# Nanobody mutants against a DUF86 domain-containing protein

The target is a DUF86 domain-containing protein from Eubacteriales.

Target sequence: MSKLEQSLRKLRELSGVSLDDYIKSEAIQDRIERNLQIAAQACIDIGSYVIADREYRTPSGYGDIFKILHEEGLLPSELAGAMKQAAGFRNILVHDYLDVDPEIVYESLSKVDDFRRFAEFVITWL

Starting nanobody, numbered sequentially along the chain: DVQLQASGGGSVQAGGSLRLSCVASQNIKTFGLMGWYRQVPGSQRERVALIFKEETNYAGSVEGRFTISRDNAKNSIYLQMNNLKPEDSAVYYCRAISWGGYWGQGTQVTVSS

Predicted structure:
């Protein structure tokens, strides 16, 4: 939780960066990428913990974590879908098998609210 | 599963104008960032214009001449291209971004001197 909250605070600060400033600054790009990766990983870790603690079915991958949480009535369907996409994006950021596309990273700032909503649901489970 | 259809290309003399359109198969409000790119054969595809909410960004070579706009009701973005130059000749592609990037089919723009 604290890693997720810290990364969301930083992403909120960075979401005020203009598109022009973002394109011009590798430092801003790197900070956004890092905090997105931390936030997405924190959500994955929380979901994995809850699944194991409650002895739900074993997930087949990171995206499946959020599907299981929906199946068990802990997340609404649309938020589970959004979190699955975020987990897939985190895998791209970690592995660097393709060039990281800075435009996709910038657009992801418009979706930070989904991470915040996930954190609000987690509080109701713990 | 997202389809983007670009149109409005054609041939025009230098100094002329064209308006490109790109219609999406899905509600474009779900895409935070959209834009236009262009490619000359044998070169890399280059960014021309981006739109994110009310913010726009232009390549230096087109700033002041091109205007990107967005119409959510028509699921469309547009590129108004004024004072066209022969070096603007290229295939123009639209793009929509929501966690991933989706490309449209290109539309040819040819500017004769």
């Amino acid at each position: 939780m604290s890693k997720l909250e810290q990364s969301l605070r930083k992403l909120r600060e960075l979401s005020g960066v203009s598109l022009d400033d973002y394109i011009k600054s590798e430092a801003i790009q790197d900070r956004i990428e890092r905090n997105l990766q931390i936030a997405a990983q924190a959500c994955i870790d929380i979901g994995s913990y809850v699944i194991a603690d409650r002895e739900y079915r074993t997930p087949s991958g990171y995206g499946d974590i959020f599907k299981i949480l929906h199946e068990e009535g802990l997340l609404p369907s649309e938020l589970a879908g959004a979190m699955k996409q975020a987990a897939g994006f985190r895998n791209i950021l970690v592995h660097d098998y393709l060039d990281v596309d800075p435009e996709i990273v910038y657009e992801s700032l418009s979706k930070v609210d989904d991470f915040r909503r996930f954190a609000e649901f987690v509080i109701t489970w713990l | 599963d997202v389809q983007l259809q670009a149109s409005g290309g054609g041939s025009v003399q230098a100094g002329g104008s064209l308006r490109l359109s790109c219609v999406a198969s899905q509600n474009i409000k779900t895409f935070g960032l959209m834009g236009w790119y262009r490619q000359v054969p044998g070169s890399q595809r280059e960014r021309v214009a981006l739109i994110f909410k009310e913010e726009t960004n232009y390549a230096g070579s087109v700033e002041g001449r091109f205007t990107i706009s967005r119409d959510n009701a028509k699921n469309s973005i547009y590129l108004q291209m004024n004072n066209l130059k022969p070096e603007d000749s290229a295939v123009y592609y639209c793009r929509a971004i929501s966690w991933g990037g989706y490309w449209g089919q290109g539309t040819q723009v040819t500017v004769s001197s």

Every structure and binding outcome here comes from computation, and none has been measured.

## 1. L50V

In terms of predicted binding, L50V is a large improvement over the starting design. The binder's Leu50, in CDR2, rests against target Leu19, which the shorter valine only grazes.

The surrounding contacts shift. Binder Arg47 moves its packing from target Ile23 to Leu19, and binder Leu33 from target Glu103 to Tyr106. Binder Tyr37 now leans on Glu103, while binder Glu55 leaves target Ser18. The smaller side chain may help by giving its neighbours room to settle. L50V becomes the running best.

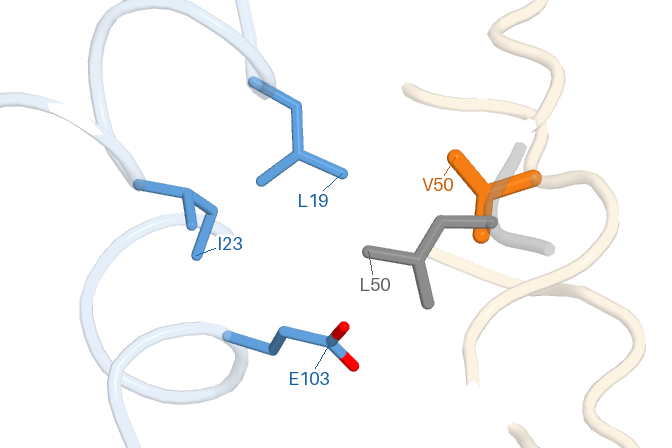
L50V beside target Leu19, Ile23 and Glu103, with the old side chain in gray, the new one in orange and target residues in blue. The close-ups each come from a single predicted structure, whose polar contacts are dashed; only those that persist from model to model count as bonds in the text.

## 2. G32H

Bearing the G32H substitution, the binder is predicted to bind much less strongly. Gly32, in CDR1, hydrogen-bonds through its backbone to target Glu107, whereas the histidine mutant has no reliable docked position. Glycine allows a close approach and unusual backbone angles, and a bulky ring plausibly interferes with either. Gly32 stays.

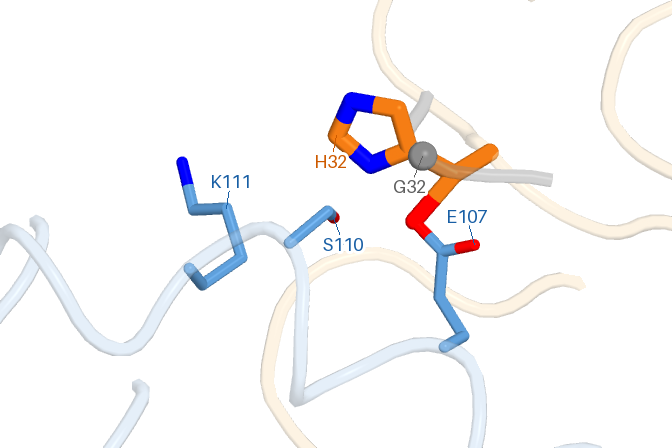
G32H with target Glu107, Ser110 and Lys111.

## 3. R95P

The R95P mutant will presumably show far weaker binding than the running best. Arg95, in CDR3, forms salt bridges with target Asp101 and Glu103. With proline, the complex cannot be modelled with confidence. The likely cost is the loss of a long, positive side chain facing this acidic patch, and proline may also strain the backbone. The edit is dropped.

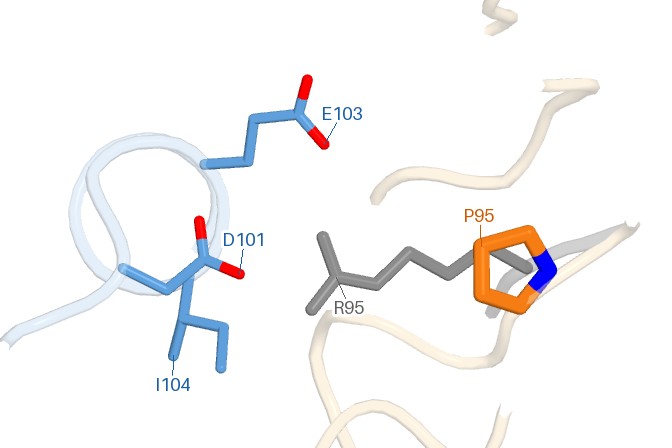
R95P laid onto the earlier design's pose, with target Asp101, Glu103 and Ile104.

## 4. T30R, E55Q and G101S

Modelling T30R, E55Q and G101S together places the mutant above the running best. In CDR1, Thr30 only brushes target Lys111, while Arg30 hydrogen-bonds to it through the backbone. In CDR2, Glu55 has no steady partner by this stage, and the neutral Gln55 lightly touches target Tyr106. In CDR3, the binder's Ser101 sits against target Ile104, which glycine hardly reaches. Binder Leu33 loses its contact with Tyr106.

The added hydrogen bond and closer packing could both contribute, but no single edit can be credited. All three are carried forward.

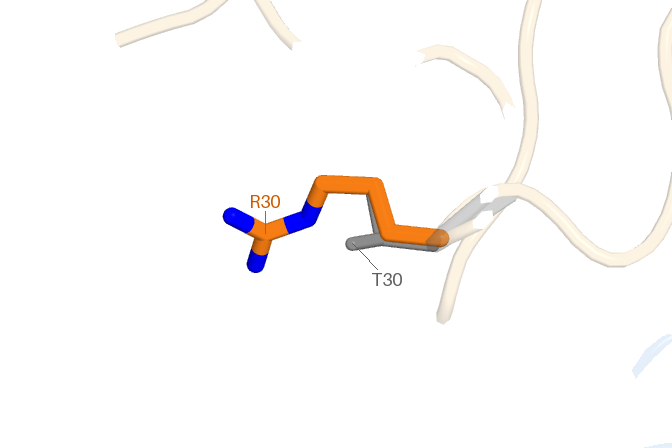
T30R, with no target residue close enough to be drawn.

## 5. F52L

F52L is classed as affinity-reducing in the prediction. The CDR2 residue Phe52 lies across target Tyr106, Glu107, Leu109 and Ser110. Leucine keeps only Tyr106, and the neighbouring binder Lys53 loses its hold on Ser110. This stretch of helix appears to suit a broad, flat ring better than a smaller branched side chain. Phe52 is retained.

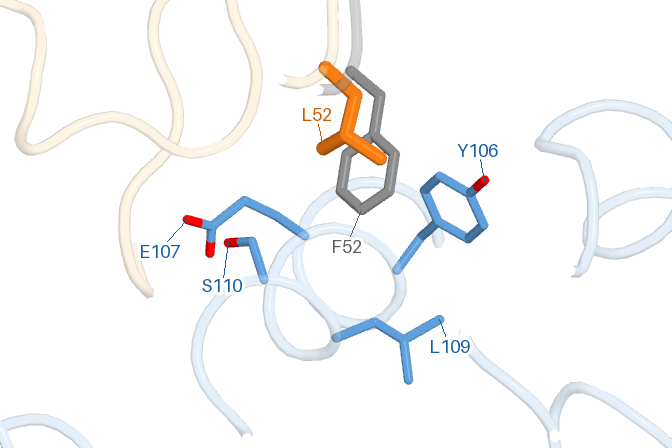
F52L with target Tyr106, Glu107, Leu109 and Ser110.

## 6. K53L, R95F and W99L

The expected affinity with K53L, R95F and W99L is a steep decline from the running best. Before the edits, binder Lys53 lies against target Ser110, and Arg95 pairs with the acidic patch. Trp99, in CDR3, nestles among target Leu36, Gln85, Ala86, Phe89, Ser108 and Lys111, with a backbone hydrogen bond to Glu107.

The mutant finds no dependable binding mode. Removing the charge at 95 and shrinking the side chain at 99 are both plausible causes, but their effects cannot be separated from each other or from K53L. None is kept.

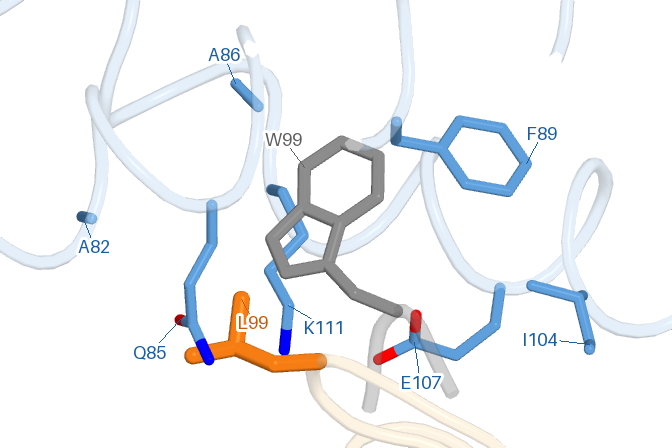
W99L laid onto the earlier design's pose, with target Ala82, Gln85, Ala86, Phe89, Ile104, Glu107 and Lys111.

## 7. W99E

For predicted binding, W99E is a long step backward from the running best. Trp99 fills a largely nonpolar pocket that includes target Leu36, Ala86 and Phe89, and with glutamate the placement of the binder becomes uncertain. Glutamate offers much less surface for packing, and its charge would be costly to bury. Trp99 stays.

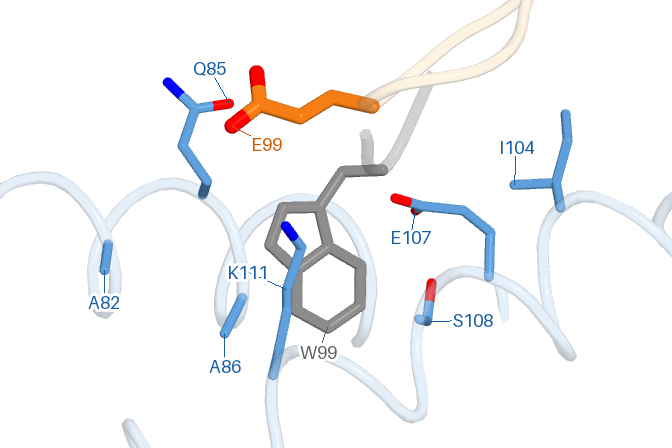
W99E with target Ala82, Gln85, Ala86, Ile104, Glu107, Ser108 and Lys111.

## 8. G100R

With G100R, the binder is predicted to bind the target more strongly. Glycine and arginine at this CDR3 position both make only glancing contact with target Ile104, and the binder's Ser101 stops packing against that residue. These contacts do not explain the gain. A less flexible loop, or general attraction to nearby acidic target residues, is possible but untested. G100R joins the running best.

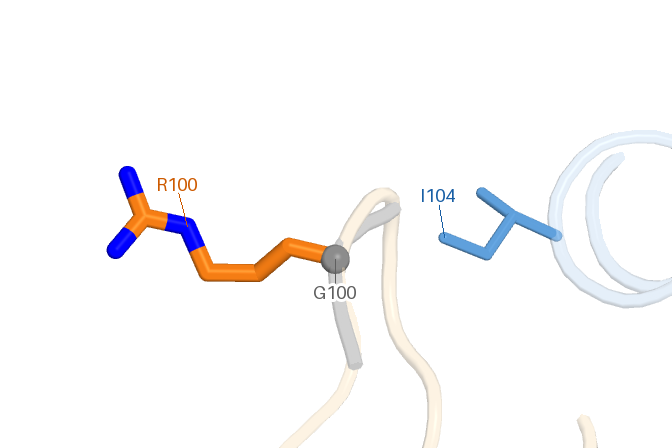
G100R with target Ile104.

## 9. G32Y

The G32Y mutant is expected to bind far more weakly than the running best. In place of Gly32 and its backbone hydrogen bond to target Glu107, tyrosine leaves the binder without a credible docked position. Histidine has the same effect, which suggests there is little room for a ring where CDR1 meets the helix. Small side chains remain untested, and glycine is kept.

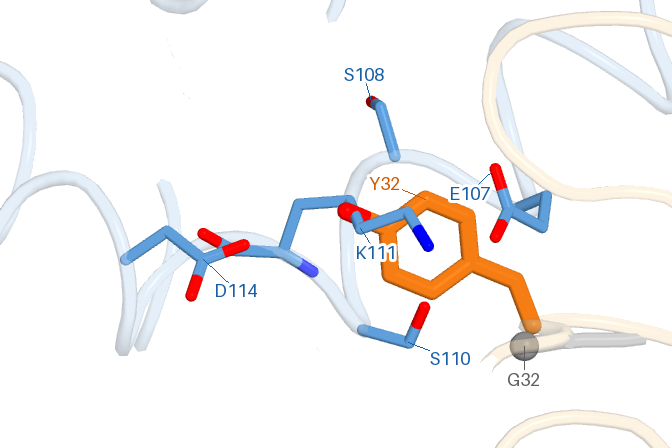
G32Y laid onto the earlier design's pose, with target Glu107, Ser108, Ser110, Lys111 and Asp114.

## 10. V50L, Q55E and W99Y

The prediction for V50L, Q55E and W99Y puts the mutant well below the running best. The first two edits restore starting residues. Binder Leu50 presses against target Leu19 and Glu103, where valine only skims Leu19. Gln55 loosely borders target Ser15 through Leu19 and Tyr106, whereas Glu55 rests on Ser18 and hydrogen-bonds to Tyr106 and the Leu19 backbone. Binder Tyr99 keeps much of the tryptophan's pocket and its backbone hydrogen bond, but misses target Leu36 and Phe115.

Elsewhere, binder Leu33 regains target Glu103, but binder Arg47 loses its Glu103 salt bridge and its Leu19 contact, and binder Phe52 loses target Leu109. The new contacts evidently fail to make up for a less completely filled pocket and disturbed neighbours, although the blame cannot be assigned to one edit. All three are discarded.

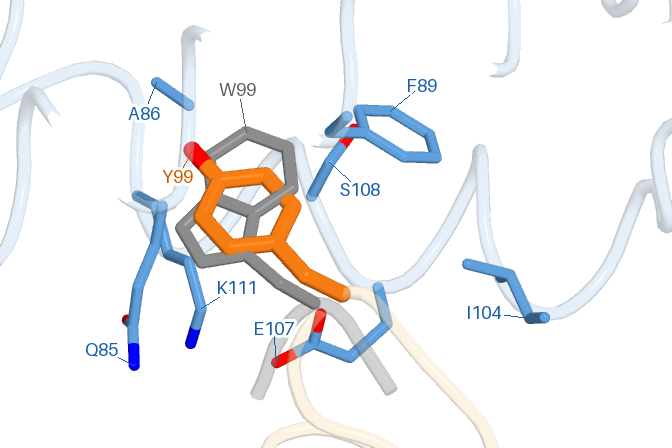
W99Y with target Gln85, Ala86, Phe89, Ile104, Glu107, Ser108 and Lys111.

## 11. I97V

I97V is classed as roughly affinity-neutral in the prediction. Ile97, in CDR3, contacts target Glu103, Ile104 and Glu107. Valine, shorter by a carbon, gives up Glu103 and keeps the others. A branched hydrophobic side chain seems sufficient here even without the extra reach. With no clear gain, Ile97 remains.

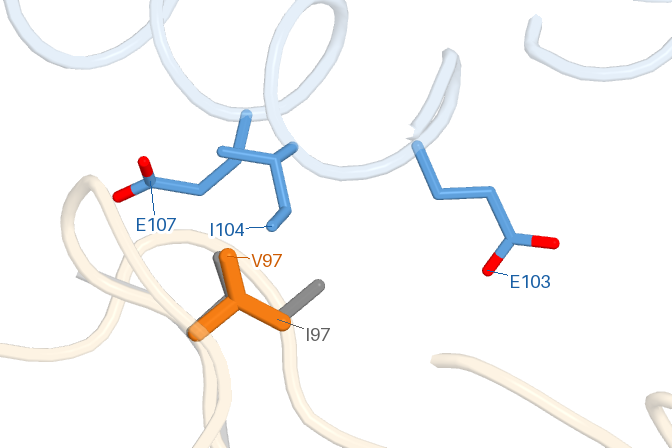
I97V with target Glu103, Ile104 and Glu107.

## 12. S101A

The expected affinity with S101A shows no real departure from the running best. The binder's Ser101 now lies at the fringe of target Asp101 and Ile104, and alanine keeps only a faint contact with Ile104. The serine hydroxyl therefore appears to contribute little. Ser101 is left in place.

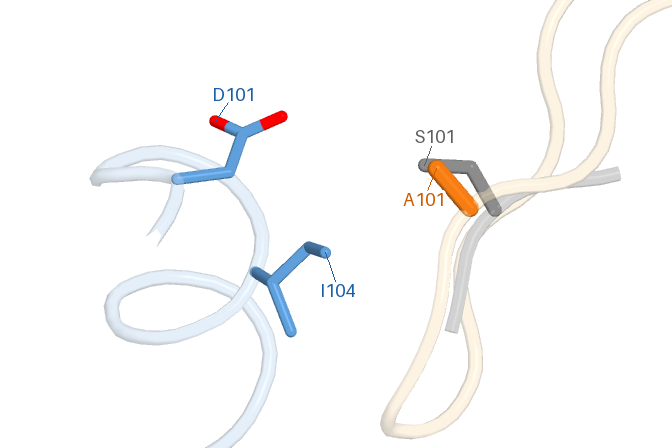
S101A with target Asp101 and Ile104.

## 13. W99S

In predicted binding, W99S is a major setback relative to the running best. Trp99 reaches target Leu36, Phe89 and Phe115 along with the rest of its pocket, while the serine mutant yields no trustworthy complex. Serine is uncharged, so the similar result with glutamate is probably about more than charge. Both edits remove the large ring system that fills the site. The edit is dropped.

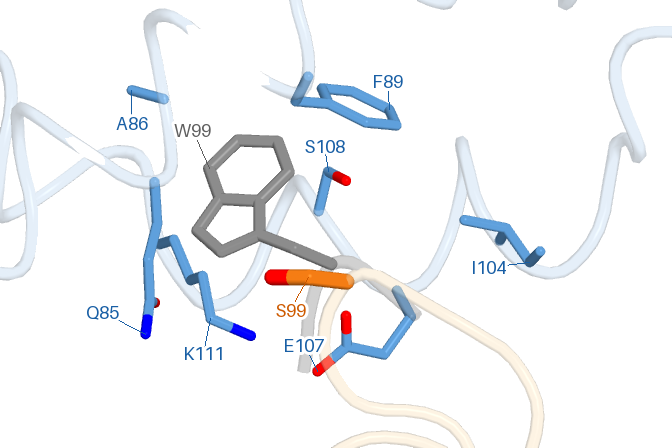
W99S with target Gln85, Ala86, Phe89, Ile104, Glu107, Ser108 and Lys111.

## 14. R30I

Carrying R30I, the binder is predicted to bind with about the same strength. Arginine and isoleucine make the same backbone hydrogen bond to target Lys111. That bond does not need a particular side-chain group, which may explain why such different residues are interchangeable. It also suggests that the charge of Arg30 is dispensable. The running best is unchanged.

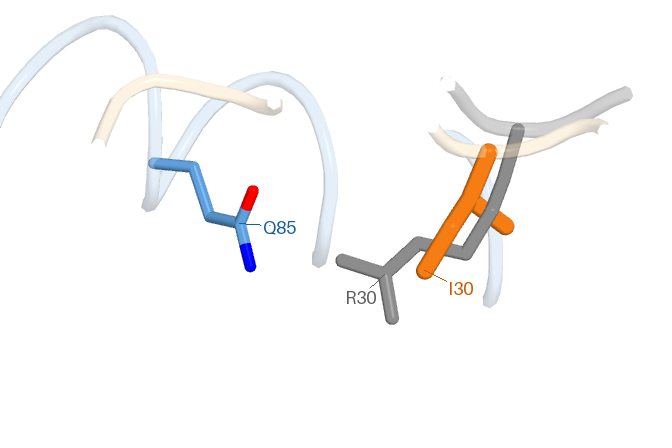
R30I with target Gln85.

## 15. R95S

The R95S mutant will presumably bind far more weakly than the running best. Serine cannot replace the salt bridges from Arg95 to target Asp101 and Glu103, and no convincing binding position emerges. Since serine lacks proline's backbone constraints, the simplest reading of both mutants is that the arginine side chain itself matters. Arg95 stays.

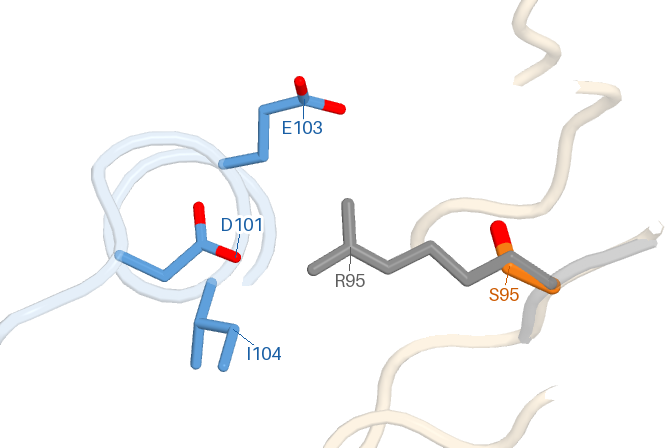
R95S laid onto the earlier design's pose, with target Asp101, Glu103 and Ile104.

## 16. N57K

Modelled against the target, N57K falls below the running best. Asn57, in CDR2, sits against target Leu19 and hydrogen-bonds to Asp20. Lysine loses these interactions and only just reaches Asp20. Although opposite charges might be expected to pair, the short amide apparently fits this spot better than a long, flexible amine. Asn57 is retained.

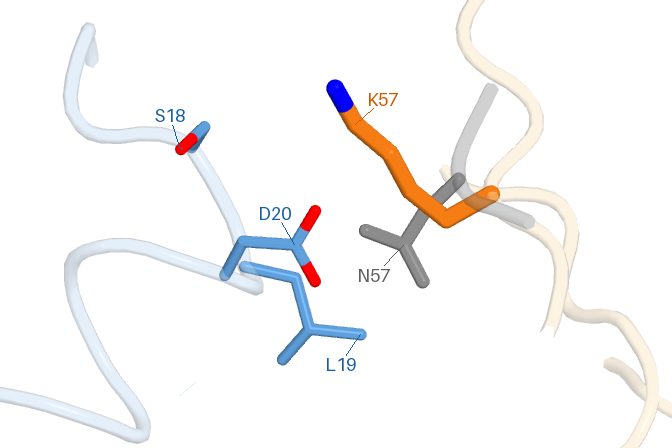
N57K with target Ser18, Leu19 and Asp20.

## The best design

The best design overall is mutant 8, carrying T30R, L50V, E55Q, G100R and G101S. It is predicted to bind far better than the starting nanobody, and its interface is modelled with confidence.

Final sequence: DVQLQASGGGSVQAGGSLRLSCVASQNIKRFGLMGWYRQVPGSQRERVAVIFKEQTNYAGSVEGRFTISRDNAKNSIYLQMNNLKPEDSAVYYCRAISWRSYWGQGTQVTVSS

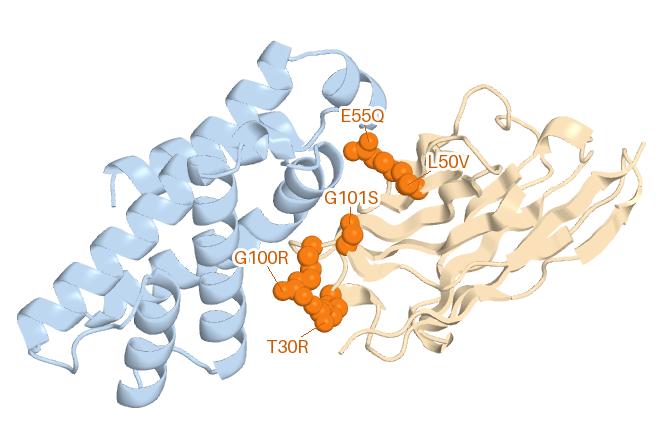
The whole final complex, with the target in pale blue, the binder in pale orange and the side chains that differ from the start as orange spheres.

## What this target wants from a binder

The predictions favor tryptophan at binder position 99, filling the pocket around target Leu36, Ala86, Phe89 and Phe115, and arginine at 95, pairing with target Asp101 and Glu103. They also favor glycine at 32, with its backbone close to target Glu107, phenylalanine at 52 across target Tyr106 to Ser110, and asparagine at 57 beside target Asp20.

At binder position 50, valine is preferred to leucine, apparently because it leaves room for neighbours such as Arg47. In the final model, that framework arginine forms salt bridges with target Asp20 and Glu103, while binder Tyr37 and Ser98 hydrogen-bond to target Glu103 and Lys111, respectively. These three binder residues are never edited, so their importance is untested. Arginine at binder position 100 is favored over glycine for reasons the contacts leave open. There is latitude at 30 (arginine or isoleucine), 97 (isoleucine or valine) and 101 (serine or alanine).

The predictions argue against rings at binder position 32, removing the arginine at 95, smaller or charged replacements at 99, leucine at 52 and lysine at 57. They favor preserving these anchors and making changes around them.